The site targeted on this Sel1 repeat family protein from Saccharophagus degradans poses a mixed chemical problem. Its helices present aliphatic and aromatic side chains beside lysine, arginine and glutamine, so a binder has to cover nonpolar surface while accommodating charged and polar groups. All structures and effects on binding below are presumably reasonable estimates from computation, not measurements.

Target sequence: MYSIGLGYGFAGKHNLEKAYYILAAAEEVPAAYLALGNIYRESDMDQAIAWYVRFANTKSEGYGYGAYMLSGIYQKLEQPEKASYWLSVCIESSMGADCVK

Starting 92-residue minibinder: SNSFVFSFAFSSAFRRFYAFVLEVLLKAVGGAEEKKQLESLKEQLENGEMTEESFKKLKELAVDLLRQAIENDDDELVEVLAELAEELIKMQ

Computed backbone of the complex, before any changes:
Amino acid sequence: MYSIGLGYGFAGKHNLEKAYYILAAAEEVPAAYLALGNIYRESDMDQAIAWYVRFANTKSEGYGYGAYMLSGIYQKLEQPEKASYWLSVCIESSMGADCVK
Amino acid sequence: SNSFVFSFAFSSAFRRFYAFVLEVLLKAVGGAEEKKQLESLKEQLENGEMTEESFKKLKELAVDLLRQAIENDDDELVEVLAELAEELIKMQ
């Protein structure tokens, strides 16, 4: 499901791209949570937050990037306590010092 | 968990959203057994009795219908069911 979504995204068929990410998210595929967060990143910060939180909480490979994105979003929203929390989650991941760049 | 789902199930906006969701699914379902399940879920929602298992079943059915809409090349239904399934997944 997730890989099919990537294929449709590359082909520019974004309604099917999103639909396949949703099918993969229903099966709890962590990469689908990240992909859905990325879809909303520039257009709907509340929806991006919801998906990035779900991704980061999986603690799967790359979860630190989800926390990195959350820290950035909460900085834009002027919520420094939440931004600091997610920054600390990012720093605890394999990203480490890269979280502050 | 049940406490998280029950907390959201009793708001008036939440109930109106899920009543709409159930009406869309009732129109999309072809099988008598699935329709019976949806009518039971609708009654549970109206009585404030929705459980975590009931929401999981509603989500699973929306996902199954989304997959069927994709297979049938029904782009309009894909768009509606994708939004529906997305909201149900986020509530869990």
């Amino acid at each position: 499901m997730y890989s099919i979504g990537l294929g449709y995204g590359f082909a520019g068929k974004h309604n099917l791209e999103k639909a396949y990410y949703i099918l993969a998210a229903a099966e709890e595929v962590p990469a689908a949570y990240l992909a859905l967060g990325n879809i909303y990143r520039e257009s709907d910060m509340d929806q991006a937050i919801a998906w990035y939180v779900r991704f980061a909480n999986t603690k799967s490979e790359g979860y630190g990037y989800g926390a990195y994105m959350l820290s950035g979003i909460y900085q834009k929203l002027e919520q420094p306590e939440k931004a600091s929390y997610w920054l600390s989650v990012c720093i605890e991941s394999s990203m480490g010092a890269d979280c502050v760049k | 968990s049940n406490s998280f789902v029950f907390s959201f199930a009793f708001s008036s906006a939440f109930r109106r959203f899920y009543a709409f969701v159930l009406e869309v699914l009732l129109k999309a379902v072809g099988g008598a057994e699935e329709k019976k399940q949806l009518e039971s879920l609708k009654e549970q929602l109206e009585n404030g009795e929705m459980t975590e298992e009931s929401f999981k079943k509603l989500k699973e059915l929306a996902v199954d219908l989304l997959r069927q809409a994709i297979e049938n090349d029904d782009d309009e239904l894909v768009e509606v069911l994708a939004e529906l399934a997305e909201e149900l997944i986020k509530m869990q």

From binder helix 3, Val63, Leu66 and Ile70 rest on target Ala26, Leu23 and Tyr20, respectively. On helix 4, Glu86 forms a salt bridge with target Lys18, lies against Ile22, and both packs and hydrogen-bonds with Tyr40 and Trp51. Binder Ile89 covers target Ala25, Ala26 and Trp51, while Lys90 meets Gln47 and Trp51; both make backbone hydrogen bonds with target Arg54. Each trial mutates the template, meaning the best design so far, which changes only when a variant outperforms it.

In trial 1, given L66T and D75Y, predicted binding drops. The shorter, more polar Thr66 loses leucine's contact with target Leu23, while Tyr75 gains one with target Leu16. Binder Glu86 and Lys90 also leave target Trp51, which may add to the cost.

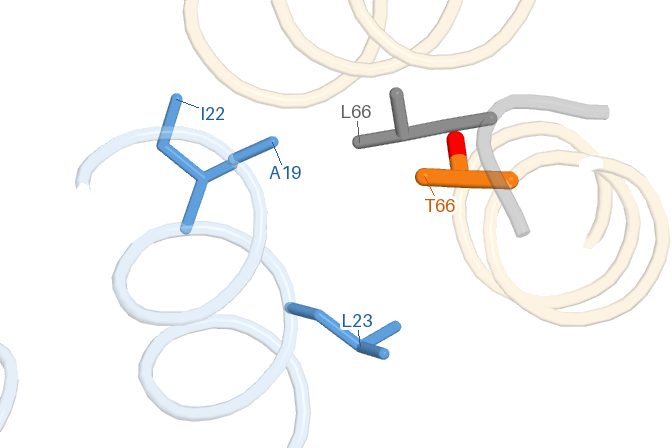
L66T near target Ala19, Ile22 and Leu23, with the old side chain gray, the new one orange and target residues blue. The close-ups each come from a single predicted structure, whose polar contacts are dashed; the description keeps to bonds found in a majority of the models.

Bearing D75V and E86Y in trial 2, the binder is predicted to bind much less strongly. No reliable complex emerges. Asp75 has no stable contact to lose, so the likelier cause is a bulky, neutral tyrosine replacing the carboxylate paired with target Lys18.

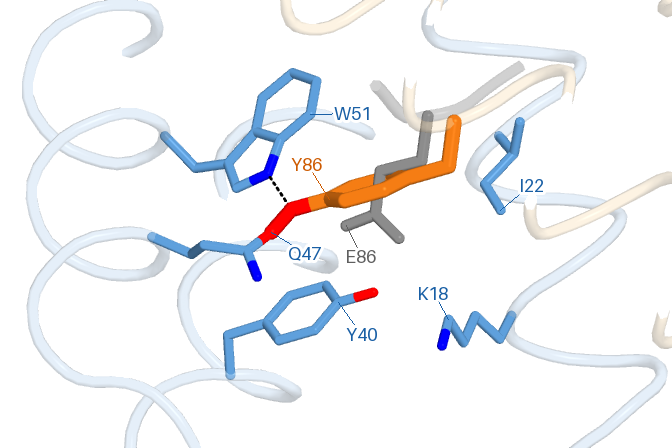
E86Y with target Lys18, Ile22, Tyr40, Gln47 and Trp51.

With V63F, R67K, A82V and K90N in trial 3, the modelled grip loosens. Phe63 stays on target Ala26, and Lys67 and Val82 engage target Leu23 and Ala19. However, the short Asn90 bonds only to target Arg54, and both it and binder Glu86 lose target Trp51, a possible reason for the decline.

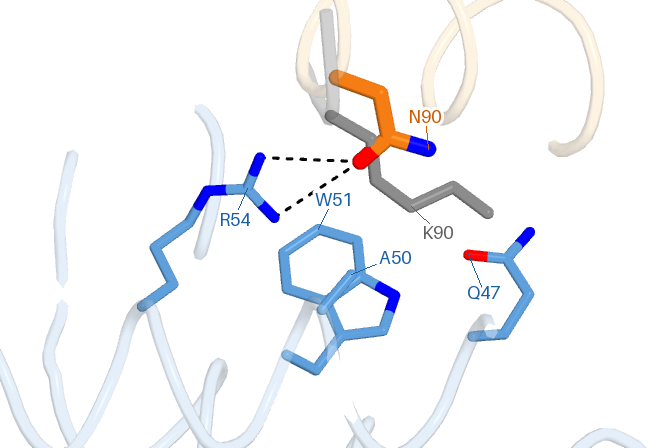
K90N with target Gln47, Ala50, Trp51 and Arg54.

The D75L/E87N variant of trial 4 is predicted to be roughly equivalent to the template. Leu75 adds packing against target Leu16, and Asn87 gives up a glancing contact with target Gln47. Both positions seem peripheral.

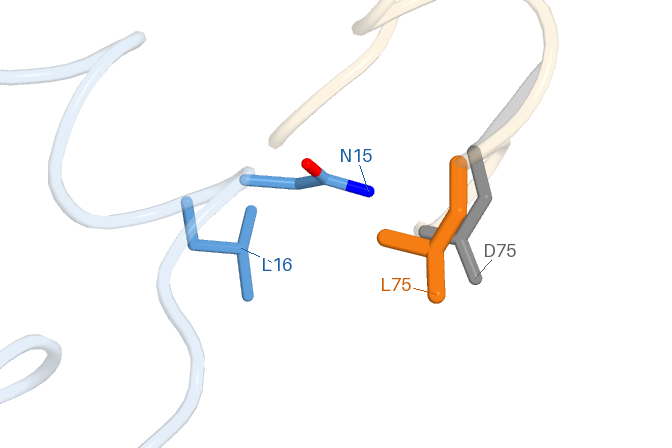
D75L beside target Asn15 and Leu16.

In trial 5, A85S with Q92D appears inconsequential for predicted binding. Ser85, like alanine, only grazes target Ile22. The terminal Asp92 could in principle pair with target Arg54, but the contact remains marginal.

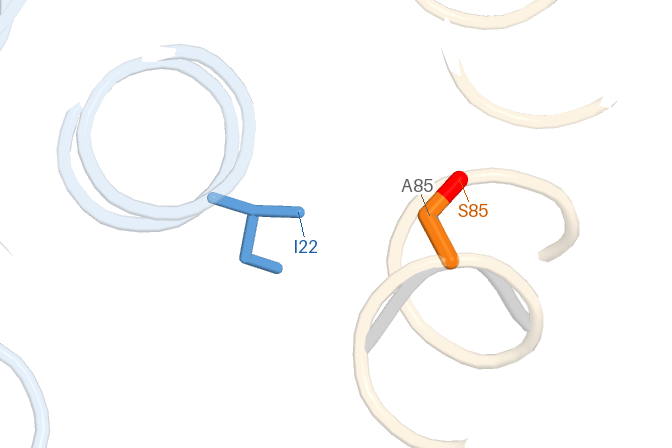
A85S beside target Ile22.

Trial 6 combines L66Y, I89V and K90L, which impair predicted binding. Tyr66 shifts from target Leu23 to Ala19 and Ile22. Val89 keeps isoleucine's partners with less bulk, and Leu90 trades a hydrogen bond to target Gln47 for packing on Ala50. The vacated Leu23 or the smaller valine could be responsible.

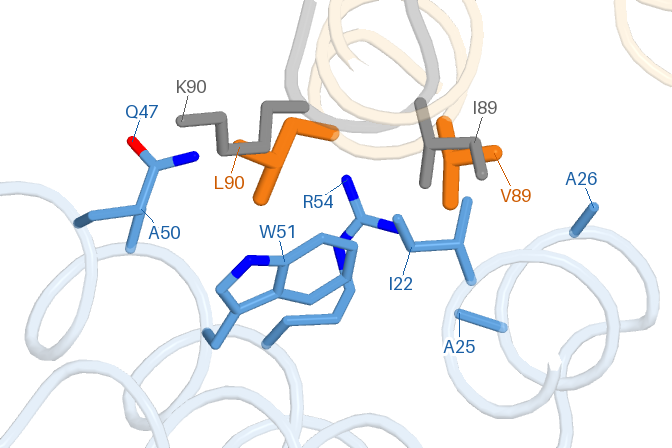
I89V and K90L with target Ile22, Ala25, Ala26, Gln47, Ala50, Trp51 and Arg54.

Given E86V and I89D in trial 7, computed binding falls sharply. Val86 touches target Ile22 and Gln47 but cannot supply glutamate's polar bonds. Asp89 gains a salt bridge with target Arg54 while abandoning Ala25, Ala26 and Trp51, and binder Lys90 loses its contacts too. The new ion pair apparently cannot offset these losses.

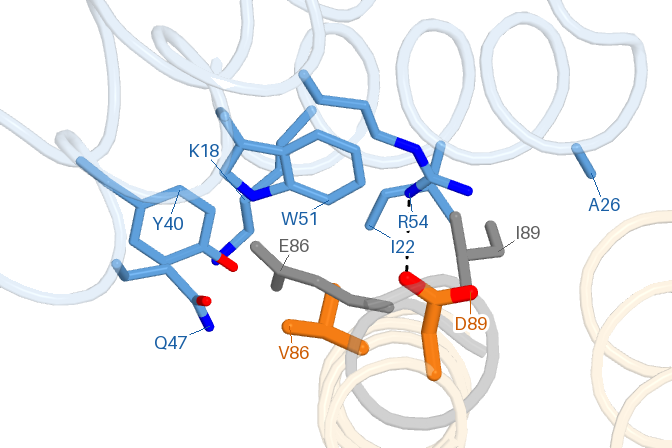
E86V and I89D with target Lys18, Ile22, Ala26, Tyr40, Gln47, Trp51 and Arg54.

Carrying A85Y and I89L in trial 8, the binder is expected to bind far more weakly, and its placement is uncertain. Tyrosine may be too large for the space beside target Ile22, or leucine's different branching may fit poorly against target Ala25, Ala26 and Trp51.

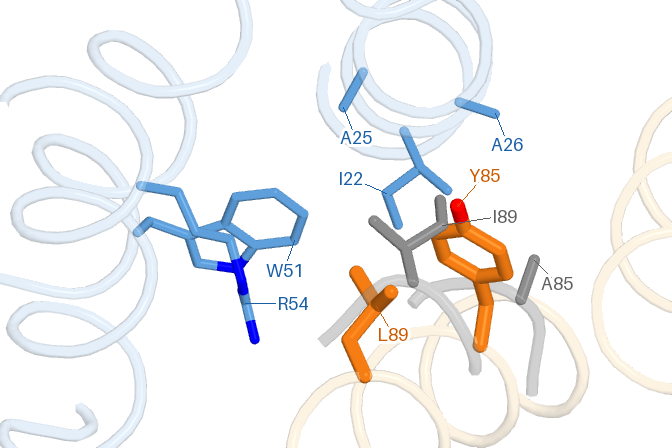
I89L and A85Y with target Ile22, Ala25, Ala26, Trp51 and Arg54.

In trial 9, the predicted grip of the L66E/E86G variant loosens greatly, leaving no dependable binding mode. Glu66 puts a charge where leucine covers target Leu23. Gly86 removes the side chain linking target Lys18, Tyr40 and Trp51, and may also destabilize its helix.

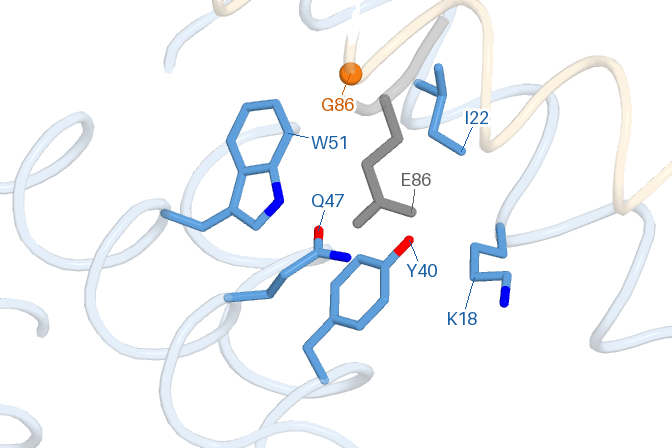
E86G with target Lys18, Ile22, Tyr40, Gln47 and Trp51.

Set against the template, the E86H/K90I variant of trial 10 is a comparable binder in the prediction. His86 lacks the salt bridge to target Lys18, yet packs on Ile22, Tyr40, Gln47 and Trp51 and hydrogen-bonds to the last two. Ile90 covers target Ala50 and Trp51, and helix 3 gains packing. The salt bridge thus seems replaceable when other contacts compensate.

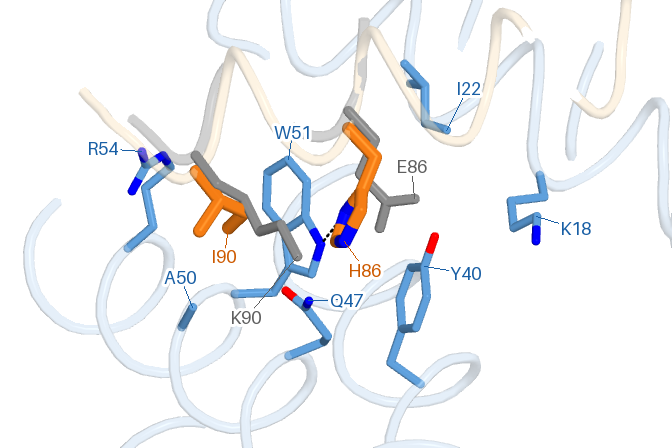
E86H and K90I with target Lys18, Ile22, Tyr40, Gln47, Ala50, Trp51 and Arg54.

In trial 11, R67M, I89E and K90E together appear highly detrimental to predicted binding. No trustworthy pose results. Arg67 only skims target Leu23, so suspicion falls on the new carboxylates, which replace side chains that pack on target Trp51.

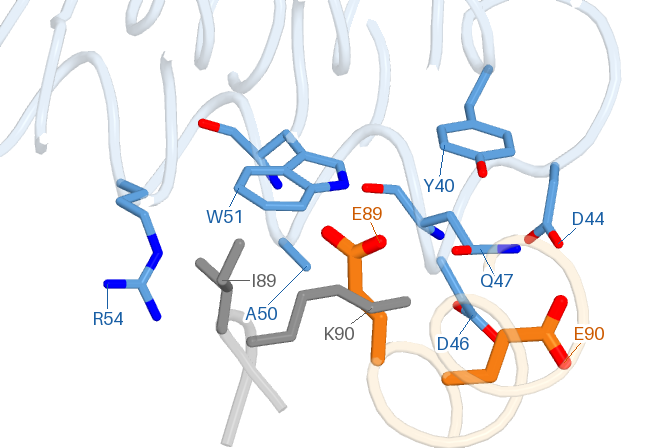
I89E and K90E, overlaid on the template's pose, with target Tyr40, Asp44, Asp46, Gln47, Ala50, Trp51 and Arg54.

Trial 12 introduces L66E, I70K, E86Q and E87A, which severely impair modelled binding. The complex is poorly defined. Charges replace the hydrophobic residues facing target Leu23 and Tyr20, Gln86 neutralizes the partner of target Lys18, and Ala87 trims a marginal contact. Their separate effects cannot be resolved.

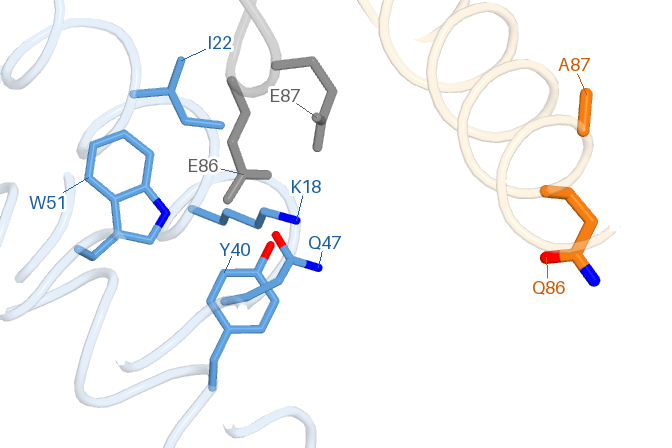
E86Q and E87A, overlaid on the template's pose, with target Lys18, Ile22, Tyr40, Gln47 and Trp51.

Given R67N, I70M and I89F in trial 13, predicted binding drops steeply, with no convincing docked arrangement. Both isoleucine replacements are hydrophobic, which suggests that shape matters. Phe89 may crowd target Ala25 and Trp51, or flexible Met70 may sit poorly on target Tyr20.

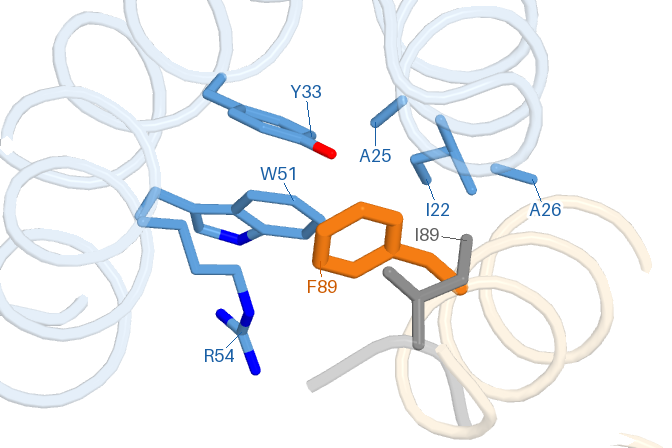
I89F with target Ile22, Ala25, Ala26, Tyr33, Trp51 and Arg54.

Bearing F6I, A82G, K90Q and Q92S in trial 14, the binder is predicted to bind more strongly. Gln90 drops the bond to target Gln47 but packs on Ala50 and Trp51 and bonds to Arg54, with which Ser92 adds a backbone hydrogen bond. Ile6 makes no stable target contact, and Gly82 only brushes target Ile22. Binder Leu66 and Ile70 gain target Ile22 and Ala19, perhaps reflecting a closer fit. All four mutations enter the template, with no single one creditable.

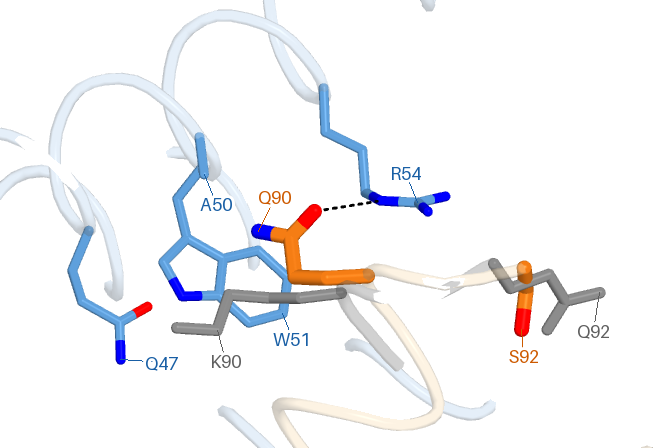
K90Q and Q92S with target Gln47, Ala50, Trp51 and Arg54.

With R67K and L84K in trial 15, the computed grip tightens. Lys67 settles on target Leu23, which arginine only grazes, while Lys84 has no steady target partner. The contacts explain the gain only partly, since the packing just gained by binder Leu66 and Ile70 disappears. Both mutations are carried forward.

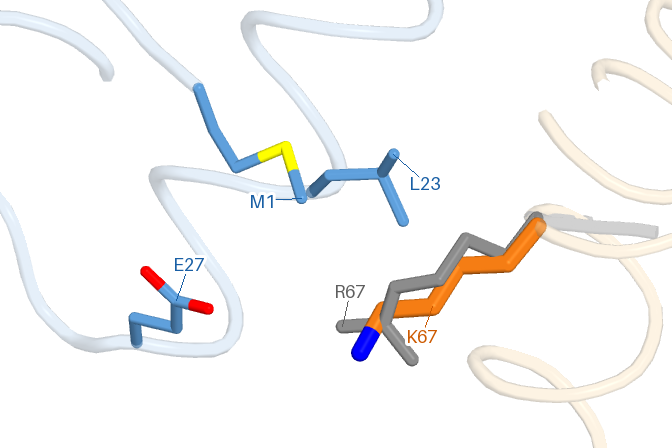
R67K with target Met1, Leu23 and Glu27.

The V63I/I89Q variant of trial 16 is predicted to be a much weaker binder than the template, and it finds no reliable position. Ile63 modestly enlarges a marginal residue. The more plausible cause is the polar amide of Gln89 facing target Ala25, Ala26 and Trp51.

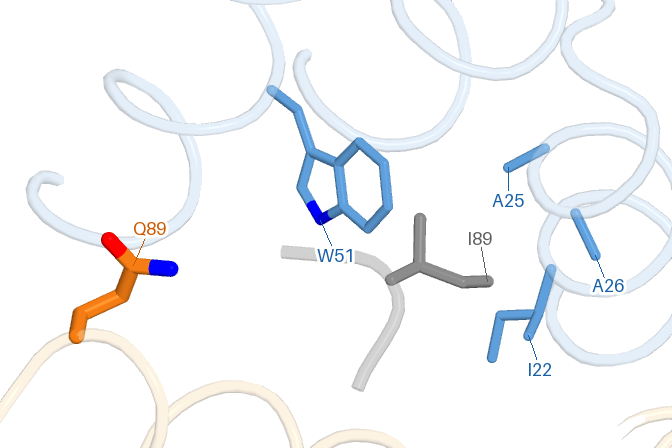
I89Q, overlaid on the template's pose, with target Ile22, Ala25, Ala26 and Trp51.

In trial 17, L66R, I70L, E86L and Q90M appear strongly detrimental to computed binding. The pose is unresolved. Arg66 brings charge to target Leu23, and Leu86 cannot bond to target Lys18, Tyr40 or Trp51. Either could outweigh the milder changes at binder positions 70 and 90.

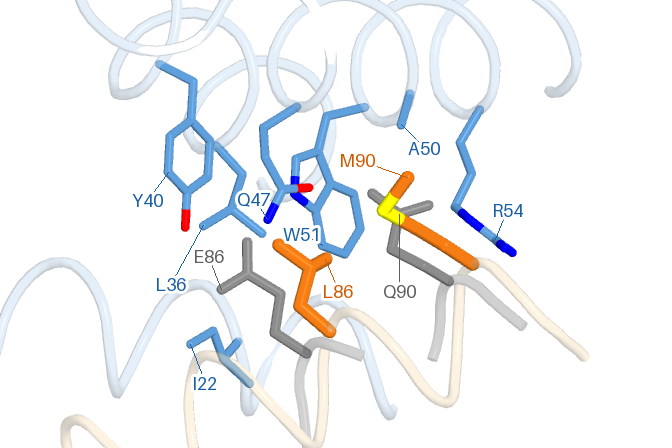
E86L and Q90M, overlaid on the template's pose, with target Ile22, Leu36, Tyr40, Gln47, Ala50, Trp51 and Arg54.

Trial 18 pairs G82A with I89V, which greatly impairs predicted binding. Ala82 packs on target Ala19, Val89 retains isoleucine's partners, and binder Gln90 gains a bond to target Gln47, while Ser92 loses its bond to target Arg54. These modest shifts do not explain so large a decline, although valine may fill the site less completely.

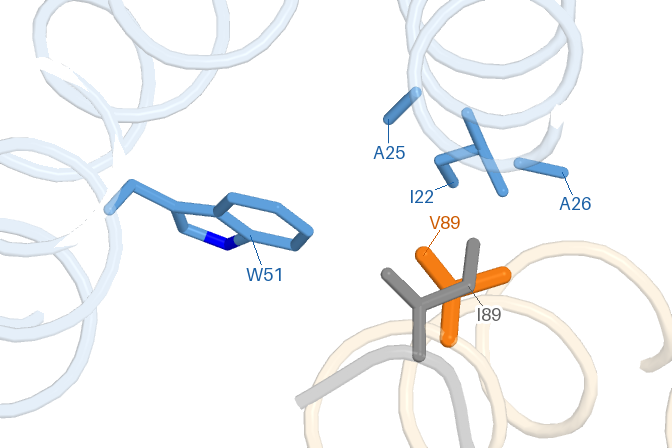
I89V with target Ile22, Ala25, Ala26 and Trp51.

Given V5K, V63S and A85L in trial 19, predicted binding rises. Leu85 packs on target Ile22 and Ala26, where alanine hardly reaches Ile22, and is the likeliest contributor. Lys5 has no stable target contact, and Ser63 remains marginal. Binder Lys67 and Ile89 also extend onto target Met1 and Arg54, respectively. All three mutations are retained.

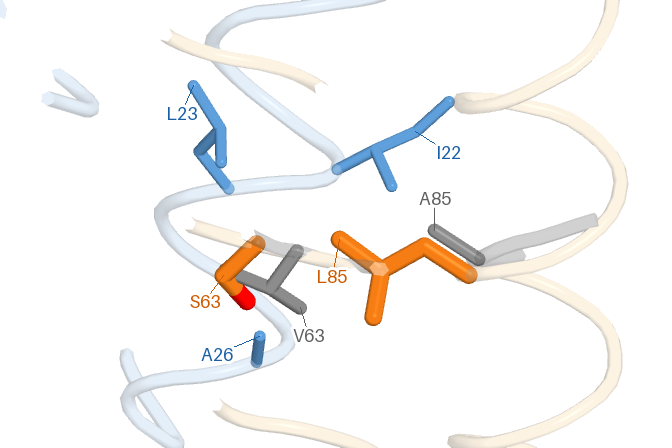
A85L and V63S with target Ile22, Leu23 and Ala26.

This variant is the best overall, with a confidently modelled interface and much better predicted binding than the starting design. It carries V5K, F6I, V63S, R67K, A82G, L84K, A85L, K90Q and Q92S.

Final sequence: SNSFKISFAFSSAFRRFYAFVLEVLLKAVGGAEEKKQLESLKEQLENGEMTEESFKKLKELASDLLKQAIENDDDELVEVLGEKLEELIQMS

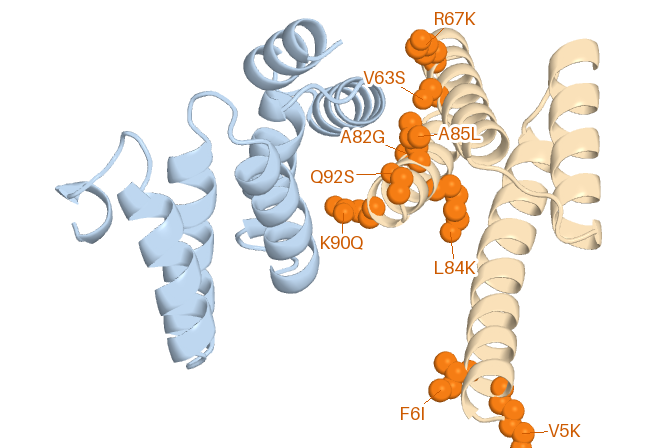
The final complex, with the target pale blue, the binder pale orange and side chains that differ from the start as orange spheres.

The predictions favor an interface centred on binder helix 4, although no trial isolates a single mutation. Position 89 appears to need isoleucine against target Ala25, Ala26 and Trp51, since every variant replacing it fares worse. Position 86 suits a side chain that both packs and hydrogen-bonds around target Tyr40 and Trp51, either glutamate, which also pairs with Lys18, or histidine alongside Ile90. Leucine at 85 covers target Ile22 and Ala26, glutamine at 90 lies on Ala50 and Trp51, and serine at 92 accompanies a backbone bond with Arg54.

On helix 3, the predictions favor Leu66 and Lys67 over target Leu23, and Ile70 against target Leu16 and Tyr20. They disfavor charge at binder positions 66, 70 or 89, aromatic bulk at 85 or 89, purely aliphatic residues at 86, and changes that uncover target Trp51.